Interviewer: The target is a putative 2'-deoxynucleoside 5'-phosphate N-hydrolase 1, and the binder is a 94-residue minibinder.

Target sequence: MDMDMDMDIDIYFAGSIRGGRDDAALYRELIALLESHGTVLTEHVGTDGVEANEAAANLTDTDIYQQDLAWLRQADVVVAEVTTPSLGVGYELGRAVALEKPVCCLYRPDSPHELSAMIRGNDSIRVLEYDSPDTIRPELEAFLEREG

Starting binder: QELRALGNGKPVSISYLRVESIDDDKVTLRGEYEGKVMEAVIPVDKLRKLPELYKALKSGDITVKAAALRKDVVYVMVKAGDEAYILRFRLREQ

The two are predicted to dock like this:
């Protein structure tokens, strides 16, 4: 398939790097689900933090910011796992809304972390609550079909 | 910080990168890395959502900032105006 000529959607996936190995495994499952519907620009979010840090050893904070913003600007939709709080994810969501991107946030209500009112109260953000990747698939696919 | 597409690839040097053609439905870019011709094809529908990039492609005013190879894709970060963009190139089949 010629991906450059493909009308597949480009998906920006965001998630906290602070959730450890459990979150990394979850993000890989979510990314695999998303990849059946489009191209995930940020497929590395599920990568173990050690490997990601080593790969980025020579990049400045400005380089990282510019790369992430380039992907975000180019994305057709934004999907974020927001259960584990992250300043970086929050910033990306704010920029995505300002860029008028369709935004879907995935939240696990059984977490000790409450979802911020800055996200839950934003009518421009679709919040989907779930307990596992299997249970979110229908709603997430519906979002991608509607907004992609 | 959250995501590092170029940081996860192997850095490569680009010999040149230029706009090869601009059609009603797509823009084709051509470049070379390690003597191999590579190509990126960007639909105009996507470029209309990225007006500064589209403008820079039409005028040929883009600057390569970095490039990395990951799997079979060469990711090239370019500057167009004040913003950065990442273009995806694949080897042109000969």
């Amino acid at each position: 398939m010629d991906m450059d000529m493909d009308m597949d959607i480009d998906i920006y996936f965001a998630g906290s790097i602070r959730g450890g190995r459990d979150d990394a495994a979850l993000y890989r499952e979510l990314i695999a689900l998303l990849e059946s519907h489009g191209t995930v620009l940020t497929e590395h979010v599920g990568t173990d933090g050690v490997e990601a840090n080593e790969a980025a050893a020579n990049l400045t904070d400005t380089d990282i910011y510019q790369q992430d913003l380039a992907w975000l600007r180019q994305a057709d939709v934004v999907v974020a796992e927001v259960t584990t709080p992250s300043l970086g994810v929050g910033y990306e969501l704010g920029r995505a809304v300002a860029l008028e991107k369709p935004v879907c946030c995935l939240y696990r209500p059984d977490s000790p972390h409450e979802l911020s009112a800055m996200i839950r109260g934003n009518d421009s953000i679709r919040v989907l609550e779930y307990d596992s990747p299997d249970t979110i698939r229908p709603e997430l696919e519906a979002f991608l079909e509607r907004e992609g | 910080q959250e995501l590092r597409a170029l940081g996860n690839g192997k850095p490569v040097s680009i010999s040149y990168l230029r706009v090869e053609s601009i059609d009603d439905d797509k823009v084709t870019l051509r470049g070379e890395y390690e003597g191999k011709v590579m190509e990126a094809v960007i639909p105009v529908d996507k470029l209309r959502k990225l007006p500064e990039l589209y403008k820079a492609l039409k005028s040929g005013d883009i600057t390569v900032k970095a490039a990395a190879l990951r799997k079979d894709v060469v990711y090239v970060m370019v500057k167009a105006g004040d913003e950065a963009y990442i273009l995806r190139f694949r080897l042109r089949e000969q």

Where do they meet?

Designer: Mainly along the target helix bearing Gln67, Ala70, Trp71, Arg73 and Gln74, with Asp10 and Asp76 nearby. Every structure and binding effect here is computed, not measured. Each variant is compared with the template, the best design so far.

Interviewer: Binder Gln1 and Leu3 graze target Asp68, plus Ile64 and Thr42 respectively. What do Q1S and L3V do to binding?

Designer: Predicted binding is essentially unchanged, so the template stays. Ser1 has no steady contact, Val3 rests against target Thr42, and binder Lys65 gains a hydrogen bond to target Gln66.

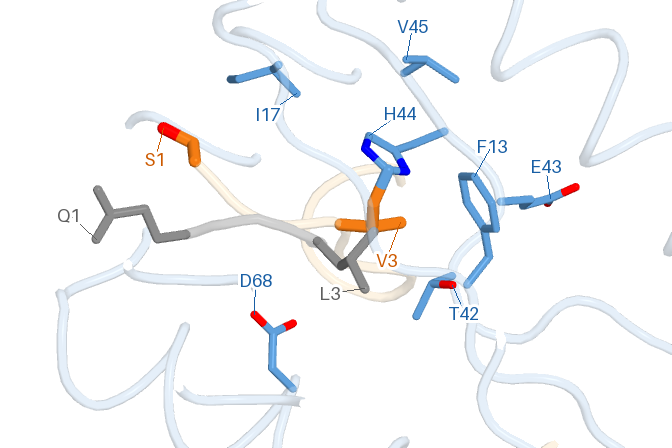
Q1S and L3V near target Thr42 and Asp68, with old side chains gray, new ones orange and target residues blue. Each close-up shows one of several predicted models, with close polar atoms joined by dashes; a bond that most other predictions lack is treated as absent in the text.

Interviewer: Binder Leu6 contacts target Gln67, Leu50 meets Arg73 and Gln74, and Ala84 makes a backbone hydrogen bond to Arg73. How does L6E, L50Y and A84T compare?

Designer: It probably underperforms by a wide margin. No reliable pose emerges, so contacts can't explain why.

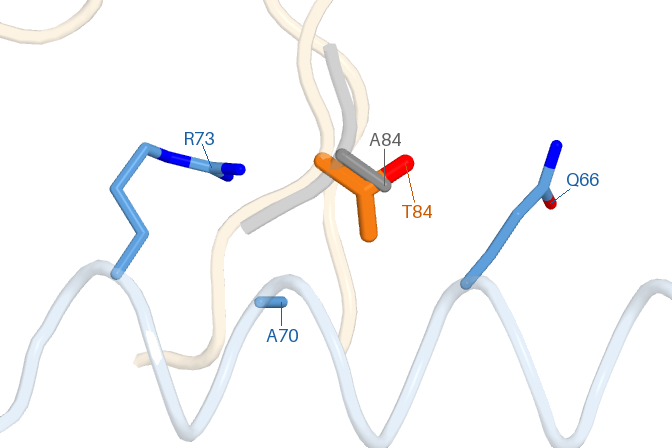
A84T with target Gln66, Ala70 and Arg73.

Interviewer: I can only afford improvements. Does E2P, L3A and R70D qualify? Binder Glu2 and Leu3 skim target Asp68, and Arg70 pairs with target Glu43.

Designer: No, predicted binding is flat. The pose shifts, Pro2 and Ala3 brush target Leu59, and Asp70 sits near the like-charged Glu43. That salt bridge appears dispensable.

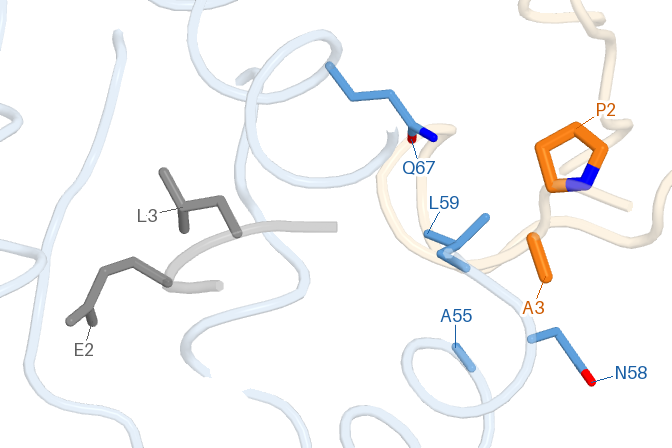
E2P and L3A near target Leu59, with the old binder overlaid on the new pose.

Interviewer: What follows from L3V, A84I and Y85W? Binder Leu3 is peripheral, Ala84 bonds to target Arg73, and Tyr85 lies against Arg73 and Gln74.

Designer: Predicted binding strengthens, and this becomes the template. In a shifted pose, Val3 has no steady partner, Ile84 keeps the backbone bond, and Trp85 covers the same residues, while binder Leu50 leaves Arg73. Isoleucine suits a strand and tryptophan offers arginine a broader face, but neither replacement is isolated.

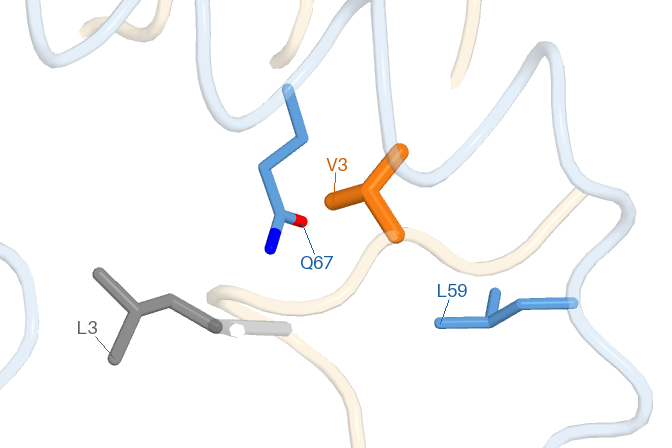
L3V with target Leu59 and Gln67, the old binder overlaid.

Interviewer: Binder Gln1 now has no steady contact, and Asn8 hydrogen-bonds to target Asn53. How do Q1S and N8E measure up?

Designer: They probably match the template, which stays. Ser1 grazes target Thr42 and Val45, and Glu8 moves against His44, perhaps an even trade.

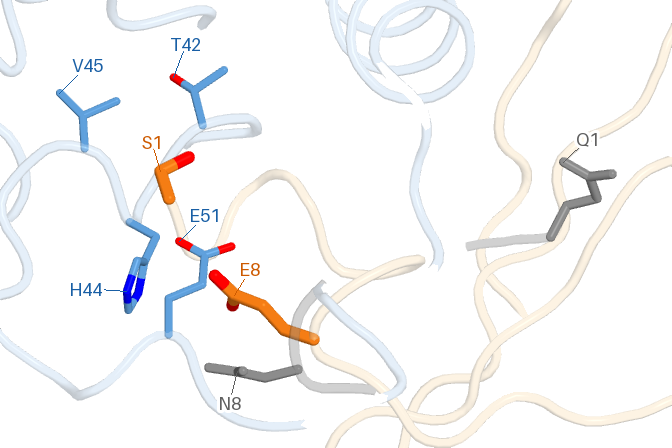
Q1S and N8E near target Thr42, His44 and Val45, the old binder overlaid.

Interviewer: Binder Tyr75 leans on target Trp71, and Met77 brushes Gln66. Do Y75F and M77L earn a place in my budget?

Designer: No, predicted binding falls sharply. The pose moves, taking Phe75 to target Thr39 and leaving Leu77 just within reach of Gln67 and Trp71. Binder Lys49, Ile86 and Arg88 lose target Asp76, Gln67 and Trp71 respectively. Even conservative replacements seem able to unsettle this patch.

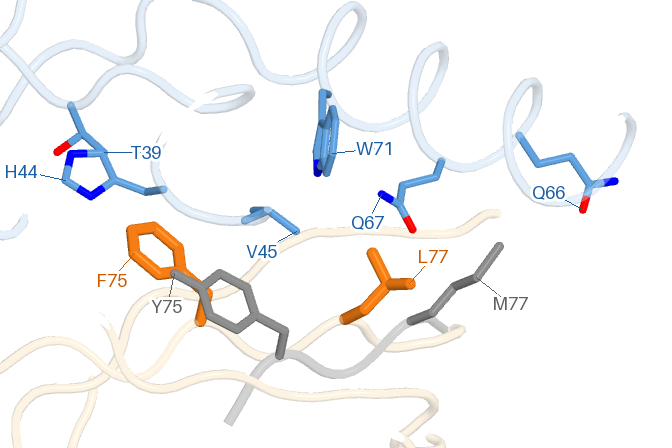
Y75F and M77L with target Thr39, Gln67 and Trp71.

Interviewer: Binder Lys46 forms salt bridges with target Asp10 and Asp76, and Trp85 covers Arg73 and Gln74. What is the effect of K46Y and W85Q?

Designer: Binding is predicted to weaken. Tyr46 touches target Met1, and both new residues hydrogen-bond to Arg73, but binder Lys49 also loses Asp76 as the pose shifts. Those bonds probably can't repay the lost charge pairing and aromatic packing.

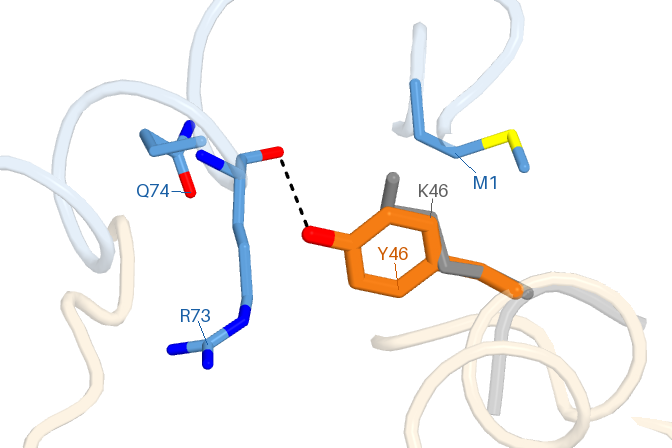
K46Y with target Met1, Arg73 and Gln74, the old binder overlaid.

Interviewer: How would you rate R4E, N8S and I86W? Binder Arg4 touches target Gln67, Asn8 bonds to Asn53, and Ile86 nestles among Gln67, Ala70 and Trp71, with a backbone bond to Gln74.

Designer: Probably far below the template. The modelled pose is too uncertain to blame any one replacement.

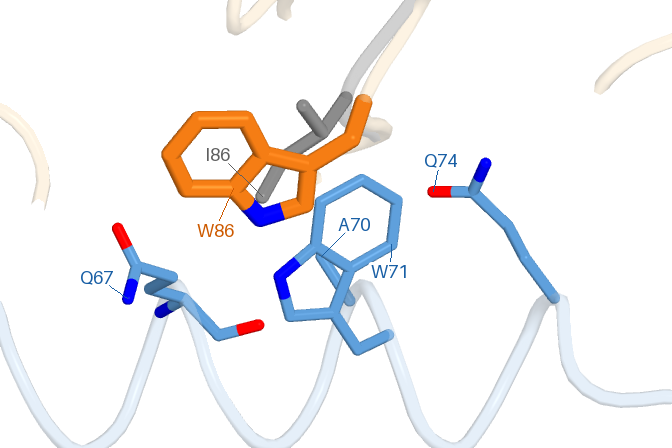
I86W laid onto the template's pose, with target Gln67, Ala70, Trp71 and Gln74.

Interviewer: Is N8E, V37P and E39R worth funding? Of these binder positions, only Asn8 has a steady partner, target Asn53.

Designer: No, expected binding stays level. Glu8 meets target His44, while Pro37 and Arg39 make backbone bonds with the target's N-terminus. Binder Lys46 loses Asp76, though, and Arg88 loses Asp10 and Trp71, so gains and losses may cancel.

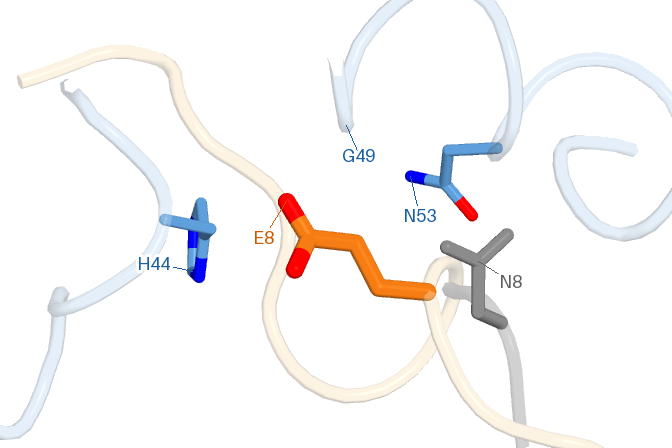
N8E with target His44, Gly49 and Asn53.

Interviewer: What happens with N8D and I86L, replacing the binder residues at target Asn53 and the Ala70 patch?

Designer: Predicted binding becomes much weaker. Leu86 keeps target Trp71 and Gln74 but loses Gln67 and Ala70, and the shifted pose puts Asp8 near target Glu43. Poorer fit and charge repulsion could both contribute.

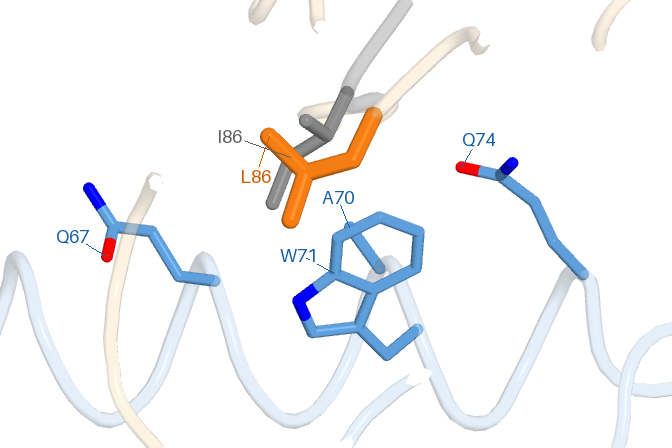
I86L with target Gln67, Ala70, Trp71 and Gln74.

Interviewer: Binder Glu2 has no steady contact, and Tyr75 rests on target Trp71. Assess E2V and Y75E.

Designer: They probably underperform. Val2 stays free, Glu75 only skims Trp71, and binder Arg88 loses it too. Both replacements of Tyr75 accompany that loss, suggesting the tyrosine helps organize this patch.

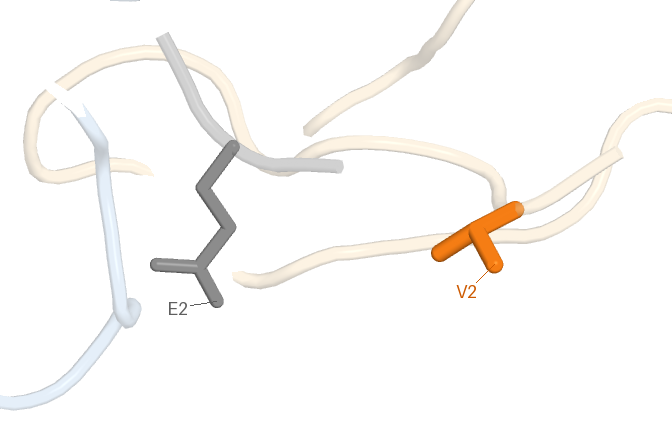
E2V with the old binder overlaid and no target residue close enough to draw.

Interviewer: Would A5I and I86L make the cut? Binder Ala5 makes a backbone bond to target Gln67, which Ile86 also contacts.

Designer: No, predicted binding drops steeply. Ile5 moves to target Ala56, and Leu86 reaches Leu41 but again loses Gln67 and Ala70. Binder Tyr75 and Arg88 slip off Trp71. Leucine's branching may fit poorly here, though it never appears alone.

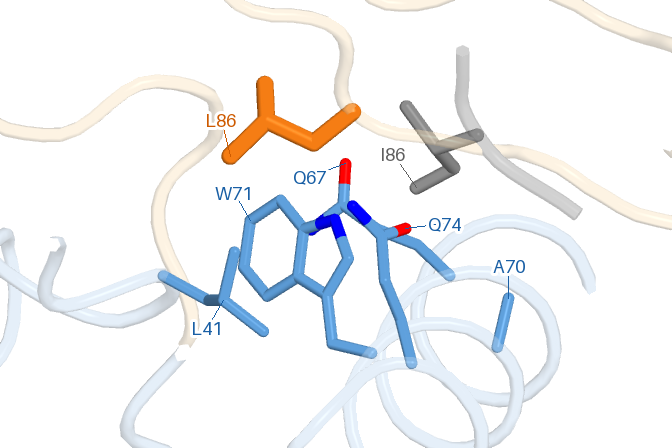
I86L with target Leu41, Gln67, Ala70 and Trp71.

Interviewer: What do E2P, N8E and L50H change? Binder Glu2 is free, Asn8 meets target Asn53, and Leu50 touches Gln74.

Designer: Modelled binding weakens. Pro2 reaches target Ile17, Glu8 meets His44, and His50 keeps Gln74, so the contacts don't explain it. The first two replacements occur in neutral variants, which casts suspicion on the more polar His50.

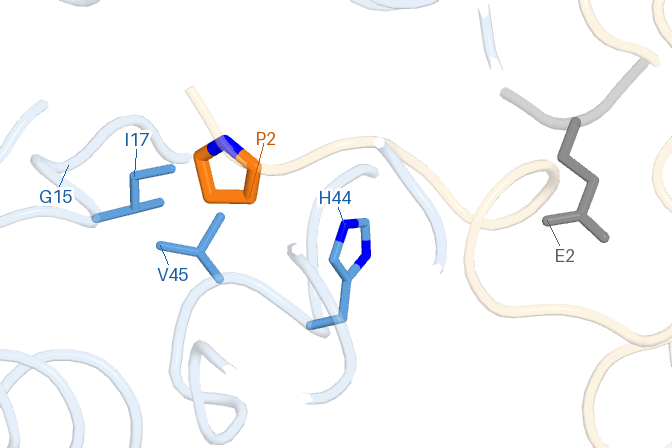
E2P with target Gly15, Ile17 and His44, the old binder overlaid.

Interviewer: Binder Leu50 and Trp85 both lie against target Gln74, with Trp85 also on Arg73. How do L50N and W85H compare?

Designer: They probably fall short. The binder adopts a different pose, where Asn50 grazes Arg73 and His85 rests against it. Neither holds Gln74, which may need larger nonpolar partners.

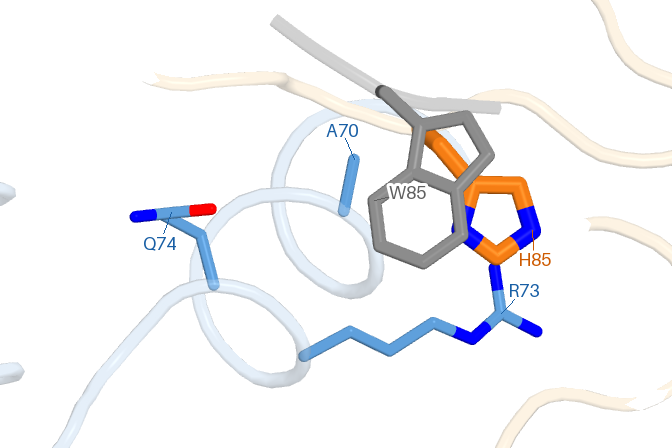
W85H with target Ala70, Arg73 and Gln74.

Interviewer: Should I pay for R4L, P43D and I86W? Binder Arg4 contacts target Gln67, Pro43 brushes Asp6, and Ile86 spans Gln67 to Gln74.

Designer: No, predicted binding holds steady. Leu4 grazes target Tyr27 and Thr42, Asp43 has no steady partner, and binder Lys49 loses Asp76. Trp86 preserves isoleucine's contacts and adds a hydrogen bond to Gln67's backbone. Tryptophan can apparently fit, so its bulk alone doesn't explain the earlier collapse.

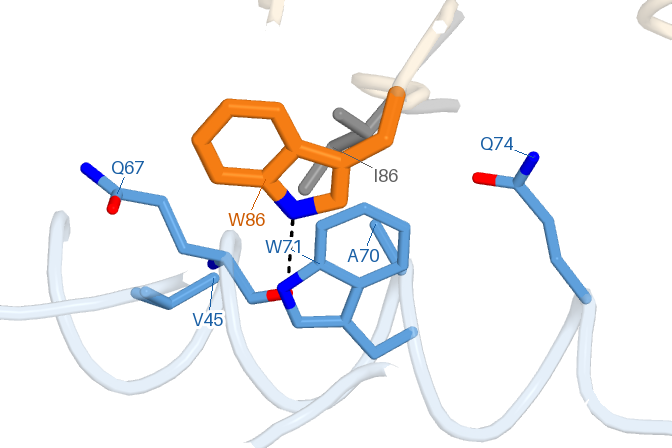
I86W with target Gln67, Ala70, Trp71 and Gln74.

Interviewer: Binder Gln1 is free, and Arg70 pairs with target Glu43. What consequence do Q1S and R70E have?

Designer: Predicted binding strengthens, making this the template. Ser1 has no steady contact, and Glu70 just brushes target His44 in a shifted pose. Q1S appears in neutral variants, which points toward R70E, but so does aspartate at 70, and the contacts don't explain the gain.

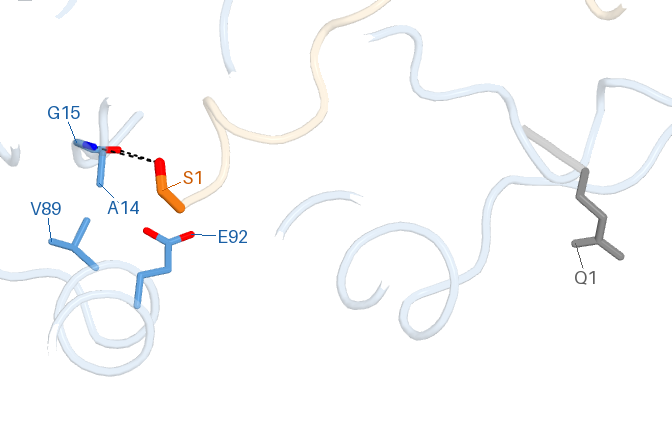
Q1S with target Ala14, Gly15, Val89 and Glu92, the old binder overlaid.

Interviewer: Which design is best overall?

Designer: That one, carrying Q1S, L3V, R70E, A84I and Y85W. It is predicted to bind far better than the start, with a confidently modelled interface.

Final binder: SEVRALGNGKPVSISYLRVESIDDDKVTLRGEYEGKVMEAVIPVDKLRKLPELYKALKSGDITVKAAALEKDVVYVMVKAGDEIWILRFRLREQ

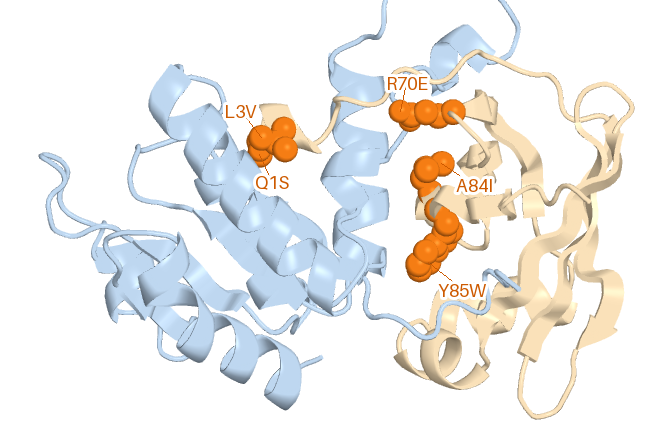
The final complex, target pale blue and binder pale orange, with side chains differing from the start as orange spheres.

Interviewer: What does this target want from a binder?

Designer: The predictions favor a strand laid against its helix, with backbone bonds from binder positions 84 and 86 to target Arg73 and Gln74. They favor isoleucine at 84 alongside a large aromatic at 85, with Leu50 also covering Gln74. Position 86 should reach target Gln67, Ala70 and Trp71, as isoleucine does and tryptophan can. Binder Tyr75 and Arg88 flank Trp71, and Met77 meets Gln67.

Around that core, they favor complementary charges: binder Lys46, Lys49 and Arg88 facing target Asp10 and Asp76, and binder Glu83 facing Arg73. The binder's first three positions look tolerant, and position 70 needs no salt bridge. With the caution that replacements always come in groups, avoid leucine at 86, smaller polar residues at 50 and 85, and giving up Lys46 or Tyr75.